# Fitting a minibinder to a PRC-barrel domain

How can a small helical protein grip a surface of strands and loops where greasy side chains lie beside charges and exposed backbone? Covering hydrocarbon releases water favorably, but covering a polar group is costly unless it finds a new partner. Our target, a PRC-barrel domain-containing protein from Oceanirhabdus, poses this problem to a 65-residue minibinder.

Target sequence: MYRKYDFMSMEIYNLKGKRLGTVNDICFNFSKNTVVGFTVESAIPFKKNGFIHKNDVIYFNDNMIAKDFGVIEGIPLKNILNMDVYNLDGHIVGIVSDVIIDKELRLVGLVLSGGLLKDIFQGRRIISVKRIILGEENIIYYGKERIMFRNLVHI

Starting binder: MEEVSKEKMKKLEELLEKHIVALKQIMKFFKSQGIPETEESVSKILRLALSKKTADEIMKEVFGK

Folding the sequences together gives this model.
Amino acid sequence: MYRKYDFMSMEIYNLKGKRLGTVNDICFNFSKNTVVGFTVESAIPFKKNGFIHKNDVIYFNDNMIAKDFGVIEGIPLKNILNMDVYNLDGHIVGIVSDVIIDKELRLVGLVLSGGLLKDIFQGRRIISVKRIILGEENIIYYGKERIMFRNLVHI
Amino acid sequence: MEEVSKEKMKKLEELLEKHIVALKQIMKFFKSQGIPETEESVSKILRLALSKKTADEIMKEVFGK
């Protein structure tokens, strides 16, 4: 399982070994709950911004190997971070602080913060994206919460 | 209460796309909760996902309120 940090600032190279740039943001499709690609801070002269579609990613680990730039699409993670998440009763569940992405680049979960003290003493909540509705300014969660505490070591 | 027609659902999807709201997520919610897709249920969920003004405008355009 991957988090935001695992992708941000990842160096991107093409198949010829040329550096294309660094990962700037992750873009999602919330109808399909998948990564669609990555925005790129371009290393190419006179190209300031790039986009790597997930289908053009050949391999990633510490670095990313990709074919070439495509057309930007999807909803960037920066637009989702810090969104309030409410339940159906209108009570706040938390604030989006991170994402959970699997090795097939599927969006699996959202990591929610309850604030600094709550996060330290109670951990952060993880909610399934299967039970969300992305709203214009907030997220609606209609599942049953499973609290996954950061301090529950090795789980 | 009468379920929303296929034509009105398509119009609803087009309008929601302009506001970055995926009708597919809403329909999945209705299925998961056993809630029929009626004008009332659509109105309630739109008011949670959008501002009141935007939700009311969409409801008026799709359902003629």

Every structure here, and every gain, loss or tie, is a computational estimate rather than a measurement. Each design makes substitutions in the working design, the best binder so far, and is compared with it.

## 1. A49G + L50Y

Problem: What happens with glycine at the end of helix 3 and tyrosine in the following loop?

Solution: A49G + L50Y is predicted to be deleterious. Originally, the binder's Ala49 makes a backbone-to-backbone hydrogen bond with the target's Glu136, and binder Leu50 packs against that same glutamate. The variant has no reliable placement. Glycine may loosen the backbone or tyrosine may fit poorly, but we cannot separate the two.

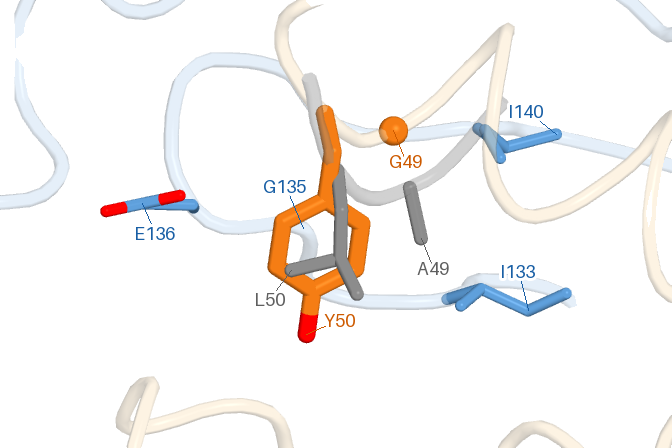
A49G + L50Y near target Ile133, Gly135, Glu136 and Ile140, with old side chains gray, new ones orange and target residues blue. Here and below, any dashes link polar atoms that lie close in one sampled model; the text counts only contacts that most of the models share.

## 2. L50A

Problem: Can the loop residue Leu50 be trimmed to alanine?

Solution: Predicted affinity is lower with L50A, and the model cannot settle on a binding mode. A methyl group probably cannot replace leucine's packing against the target's Glu136, whose hydrocarbon stem offers a nonpolar surface despite its charged tip.

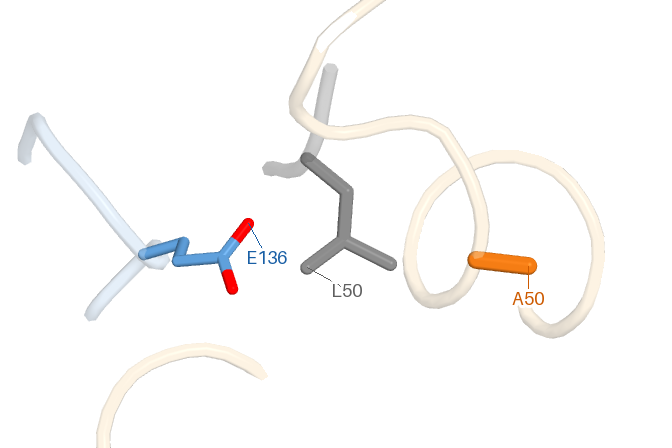
L50A laid onto the earlier design's pose, with target Glu136.

## 3. T54H

Problem: How does histidine fare in place of Thr54 in helix 4?

Solution: T54H is less likely to bind, by the model. The threonine only grazes the target's Glu136, and the histidine variant is not placed with confidence. So faint a contact does not explain the loss, though the ring may be too bulky here.

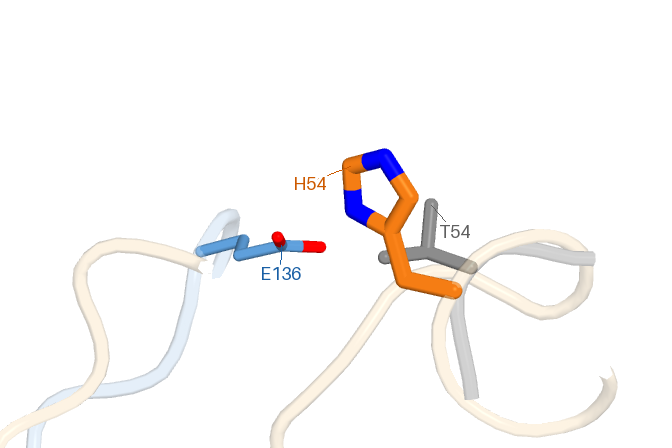
T54H beside target Glu136.

## 4. F29H

Problem: Can one aromatic ring stand in for another in helix 2?

Solution: F29H is predicted to be strongly deleterious. The binder's Phe29 nestles against the target's Leu88, Ile133 and Tyr142, whereas histidine yields no dependable complex. Its smaller, polar ring is probably a poor match for this hydrophobic patch.

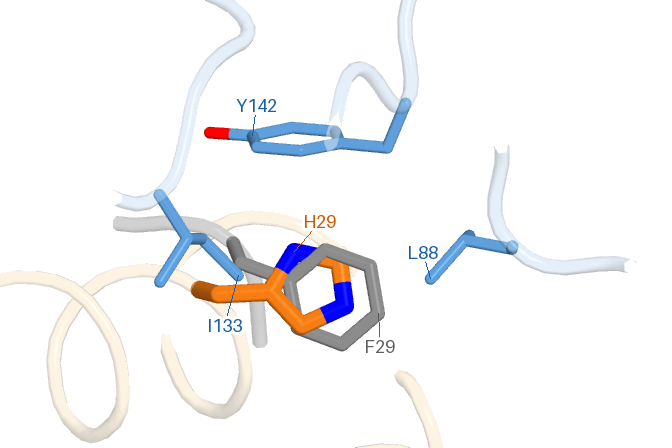
F29H with target Leu88, Ile133 and Tyr142.

## 5. K28R

Problem: Does it matter which positive residue occupies position 28 in helix 2?

Solution: K28R is predicted to be beneficial. The lysine merely brushes the target's Lys130 and Tyr142, while arginine packs against Lys130. Elsewhere, binder His19 gains packing on target Glu136. Arginine and lysine are both positive, so the gain presumably reflects reach and surface contact rather than charge attraction. This becomes the working design.

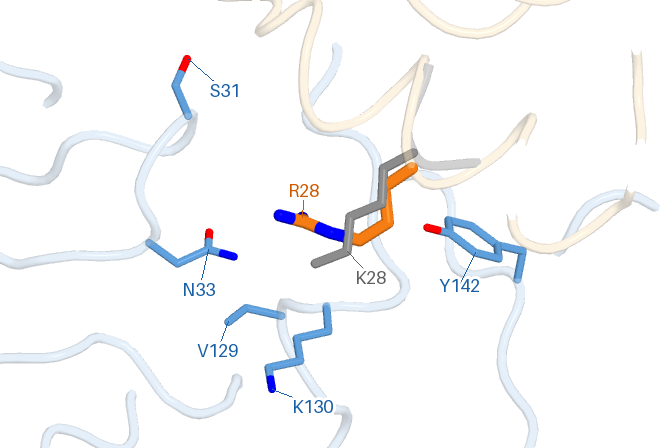
K28R among target Ser31, Asn33, Val129, Lys130 and Tyr142.

## 6. F29I + S32I

Problem: What do two isoleucines, about a turn apart in helix 2, do?

Solution: Predicted affinity is much lower with F29I + S32I. In the working design, Phe29 covers its hydrophobic patch and hydrogen-bonds through its backbone to the target's Tyr142. Binder Ser32 hardly meets target Arg131 and Tyr142. The variant's placement is uncertain, and this pair alone cannot tell us which substitution is responsible.

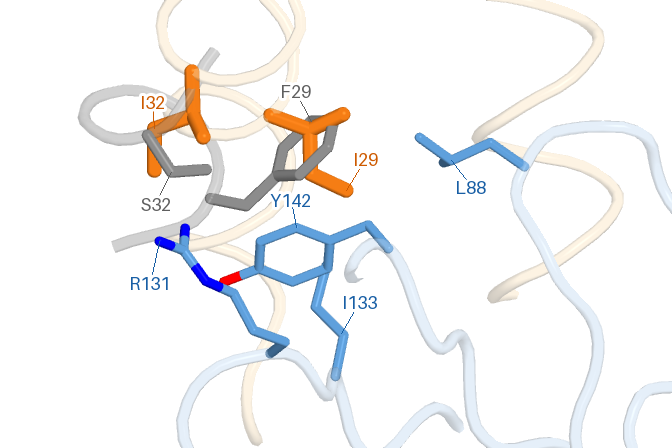
F29I + S32I with target Leu88, Arg131, Ile133 and Tyr142.

## 7. V21E

Problem: What if Val21, in the loop before helix 2, becomes negatively charged?

Solution: By the model, V21E is far less likely to bind. Valine now makes only glancing contact with the target's Leu134, Gly135 and Glu136, and glutamate leaves the complex unresolved. Those light contacts explain little, but a charge may be hard to accommodate where the loop lies against the target.

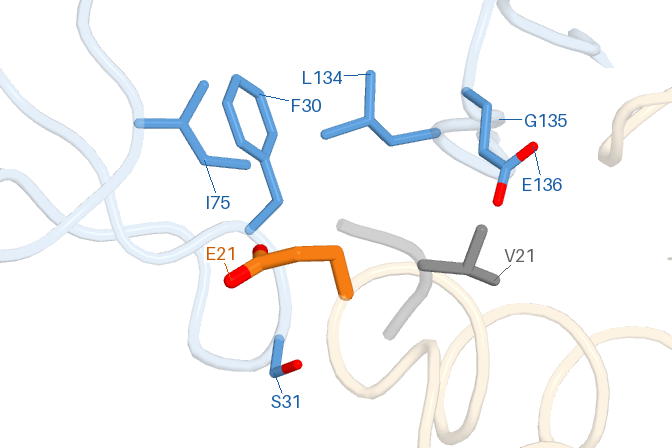
V21E near target Phe30, Ser31, Ile75, Leu134, Gly135 and Glu136.

## 8. I26V

Problem: What follows from removing one carbon from Ile26 in helix 2?

Solution: I26V is predicted to be neutral. Both residues pack against the target's Ile133, so the smaller branched hydrocarbon apparently suffices. The working design keeps isoleucine.

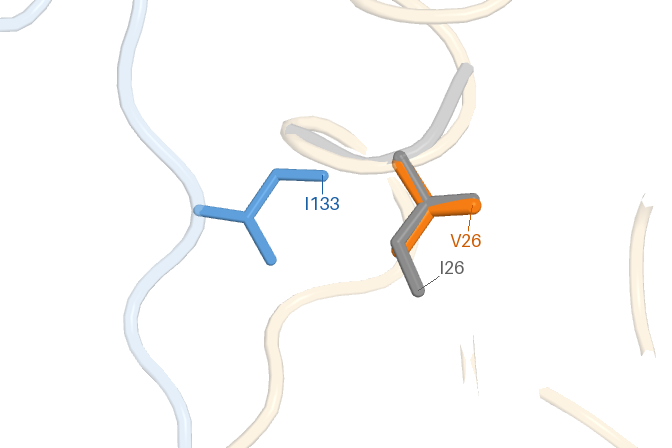
I26V against target Ile133.

## 9. A22I + L48K

Problem: How does a larger loop residue at 22 combine with lysine in helix 3?

Solution: A22I + L48K is predicted to be highly deleterious. Beforehand, the binder's Ala22 rests on target Ser31, and the binder's Leu48 on target Ile140. Afterward, no trustworthy arrangement emerges. Added bulk and added charge arrive together, so this result cannot assign blame.

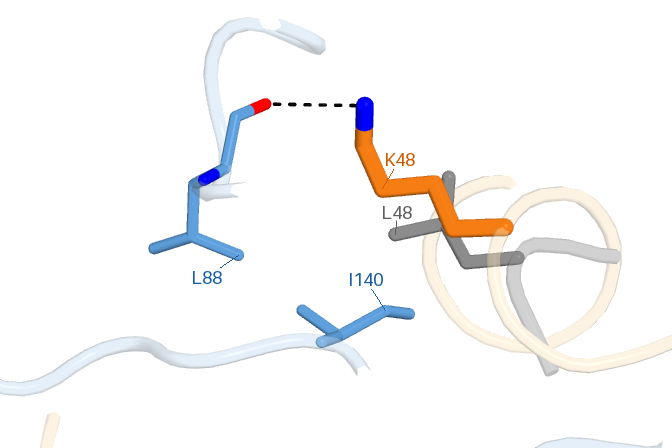
The L48K substitution with target Leu88 and Ile140.

## 10. V21K

Problem: What about a positive charge at position 21?

Solution: With V21K, predicted affinity is far lower, and again no binding mode is secure. Since both signs of charge fare badly, repulsion from the target's Glu136 cannot be the whole story. The position seems to prefer something compact and nonpolar.

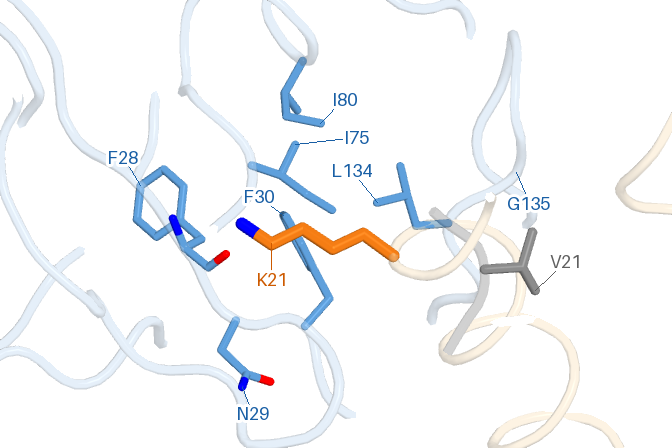
V21K laid onto the earlier design's pose, near target Phe30, Ile75, Ile80, Leu134 and Gly135.

## 11. H19K

Problem: How does lysine compare with His19 in helix 1?

Solution: H19K makes binding less likely in the model. Histidine both hydrogen-bonds to and packs against the target's Glu136, but lysine scarcely reaches it. Binder Ile20 also loses its packing there. A well-positioned ring appears to be worth more than an opposite charge on a flexible chain.

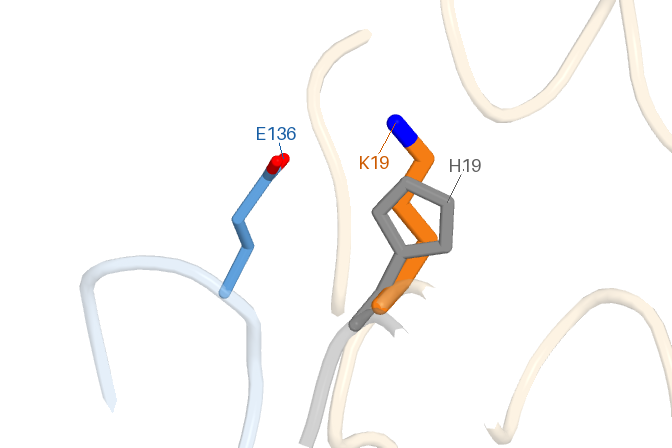
H19K beside target Glu136.

## 12. F29I

Problem: What does isoleucine at 29 do on its own?

Solution: Predicted affinity falls sharply with F29I, and the model finds no convincing complex. This substitution therefore suffices for a loss like that in design 6. Hydrophobicity alone seems inadequate, perhaps because spanning the target's Leu88, Ile133 and Tyr142 takes a broad ring.

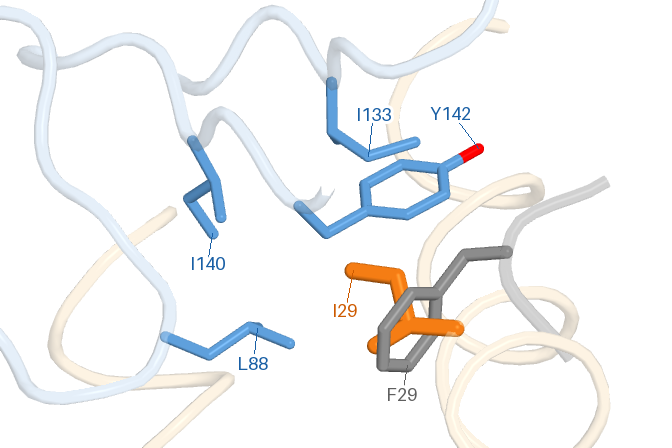
F29I with target Leu88, Ile133, Ile140 and Tyr142.

## 13. I20T + I26R

Problem: What happens when isoleucines in the first loop and helix 2 both turn polar?

Solution: I20T + I26R is much less likely to bind, by the model. The binder's Ile20 packs on target Leu134 and Glu136, and its Ile26 on target Ile133, but the variant cannot be placed reliably. Pressing arginine's charge against hydrocarbon is a plausible cause, though neither substitution is tested alone.

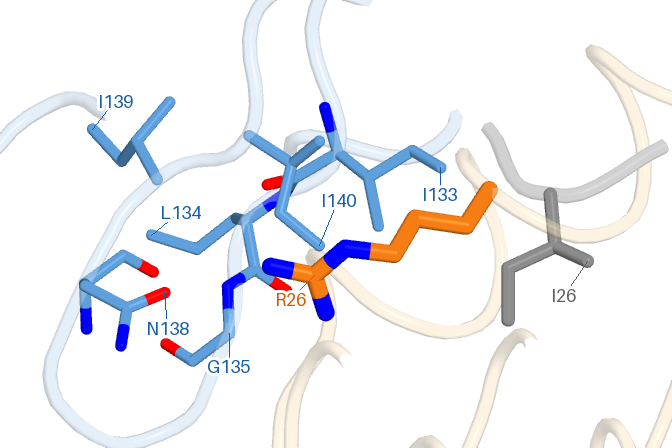
I26R laid onto the earlier design's pose, near target Ile133, Leu134, Gly135 and Ile140.

## 14. F29T

Problem: How does threonine do at position 29?

Solution: F29T is predicted to be severely deleterious, with no well-defined complex. Small and polar, threonine probably leaves the target's Leu88, Ile133 and Tyr142 poorly covered. Like histidine and isoleucine, it lacks phenylalanine's combination of breadth and hydrophobicity.

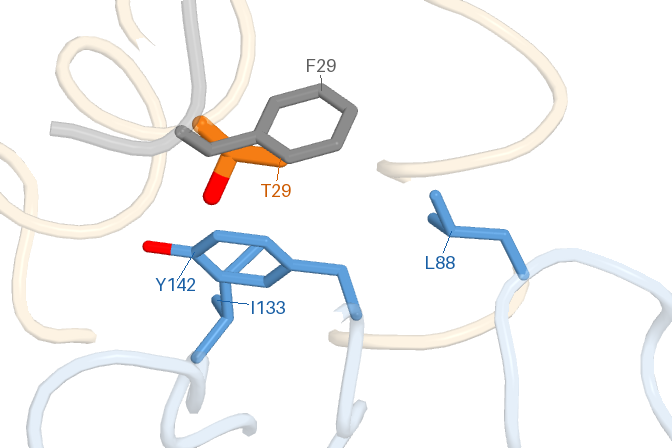
F29T with target Leu88, Ile133 and Tyr142.

## 15. A49L

Problem: What comes of enlarging Ala49 in helix 3?

Solution: A49L has lower predicted affinity. Leucine keeps the backbone hydrogen bond to the target's Glu136 and adds packing on target Ile133 and Gly135. However, binder Ile26 loses its own contact with Ile133. The newcomer seems to displace a neighbor, so new contacts need not mean a better fit.

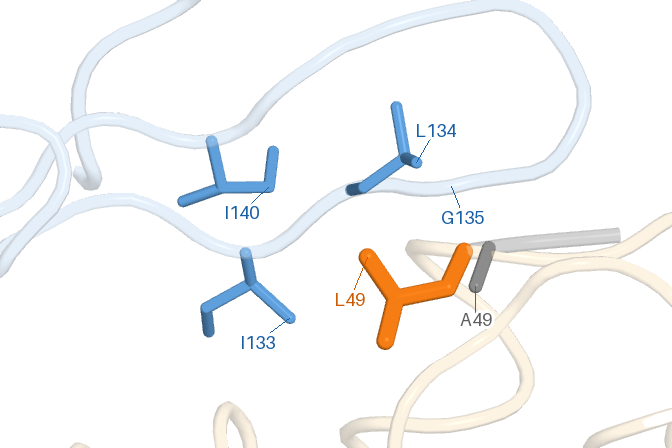
A49L with target Ile133, Leu134, Gly135 and Ile140.

## 16. L48K

Problem: What does lysine at 48 do by itself?

Solution: The model rates L48K as more likely to bind. Like leucine, lysine packs on the target's Ile140, and it adds a hydrogen bond to the backbone of target Leu88. A hydrocarbon stem with a polar tip can serve both purposes. This points to A22I, alone or in combination, as the trouble in design 9. Lys48 joins Arg28 in the working design.

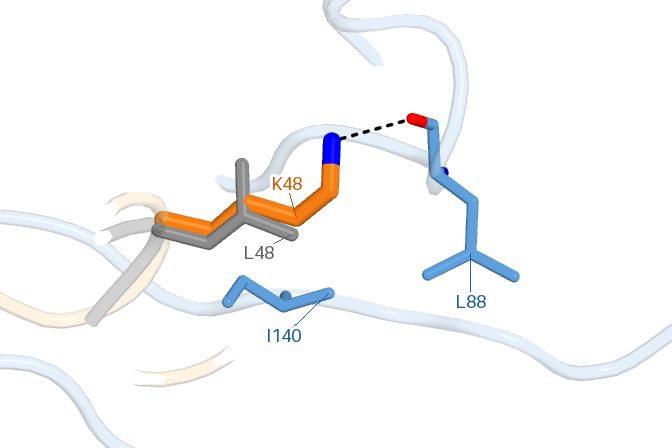
L48K with target Leu88 and Ile140.

## 17. I20G + S51T

Problem: What results from removing a side chain in one loop and adding a methyl group in another?

Solution: Predicted affinity is higher with I20G + S51T. Glycine gives up isoleucine's packing on the target's Leu134 and Glu136, only skimming target Ile75 and Leu134. Binder Thr51 keeps serine's backbone hydrogen bond to Glu136, adds another hydrogen bond to it, and packs on target Glu137.

Binder Thr54 now also hydrogen-bonds to and packs on Glu136, while binder His19 loses its packing there but retains its hydrogen bond. The richer polar network may explain the gain, although neither substitution can be credited alone. Both are kept.

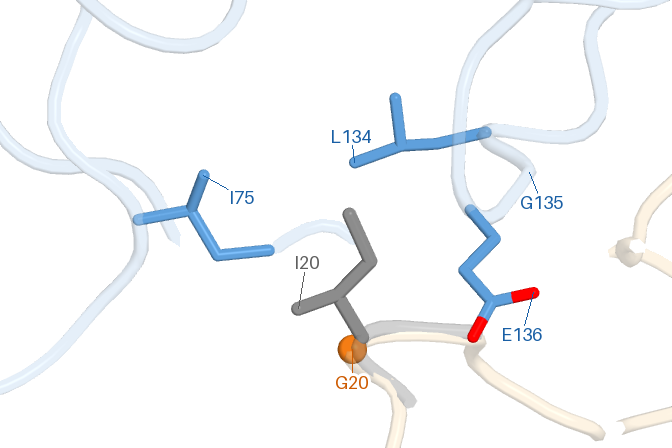
I20G near target Ile75, Leu134, Gly135 and Glu136.

## What the target asks of a binder

The best design carries I20G + K28R + L48K + S51T. It has a confidently modelled interface and is predicted to be far more likely to bind than the starting binder.

Final binder: MEEVSKEKMKKLEELLEKHGVALKQIMRFFKSQGIPETEESVSKILRKALTKKTADEIMKEVFGK

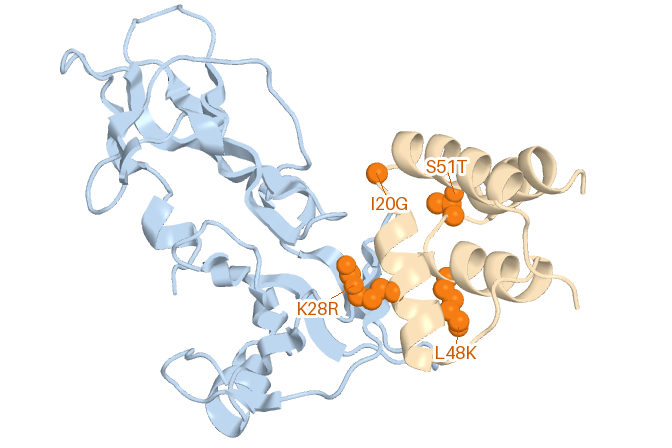
The final complex, with the target pale blue, the binder pale orange and side chains that differ from the start as orange spheres.

The predictions favor a hydrophobic center on the target's Ile133. The binder supplies Phe29, which also reaches target Leu88 and Tyr142, along with Ile45 and either isoleucine or valine at 26. Binder Gln25 packs alongside and hydrogen-bonds to the backbone of target Leu134. At the edges, the model prefers long side chains with polar tips: the binder's Arg28 against target Lys130, and its Lys48 across target Ile140 to the Leu88 backbone.

The second anchor is the target's Glu136. Here the predictions favor hydrogen bonds from the binder's His19, Thr51, Thr54 and Ala49 backbone, plus packing from its Leu50. Glycine at binder position 20 is accommodated together with Thr51.

In the binder, the predictions argue against smaller or more polar replacements for Phe29, either charge at 21, lysine at 19, alanine at 50 and extra bulk at 49 or 54. Bulk at 22 and charge at 26 are also suspect, though each appears only alongside another substitution.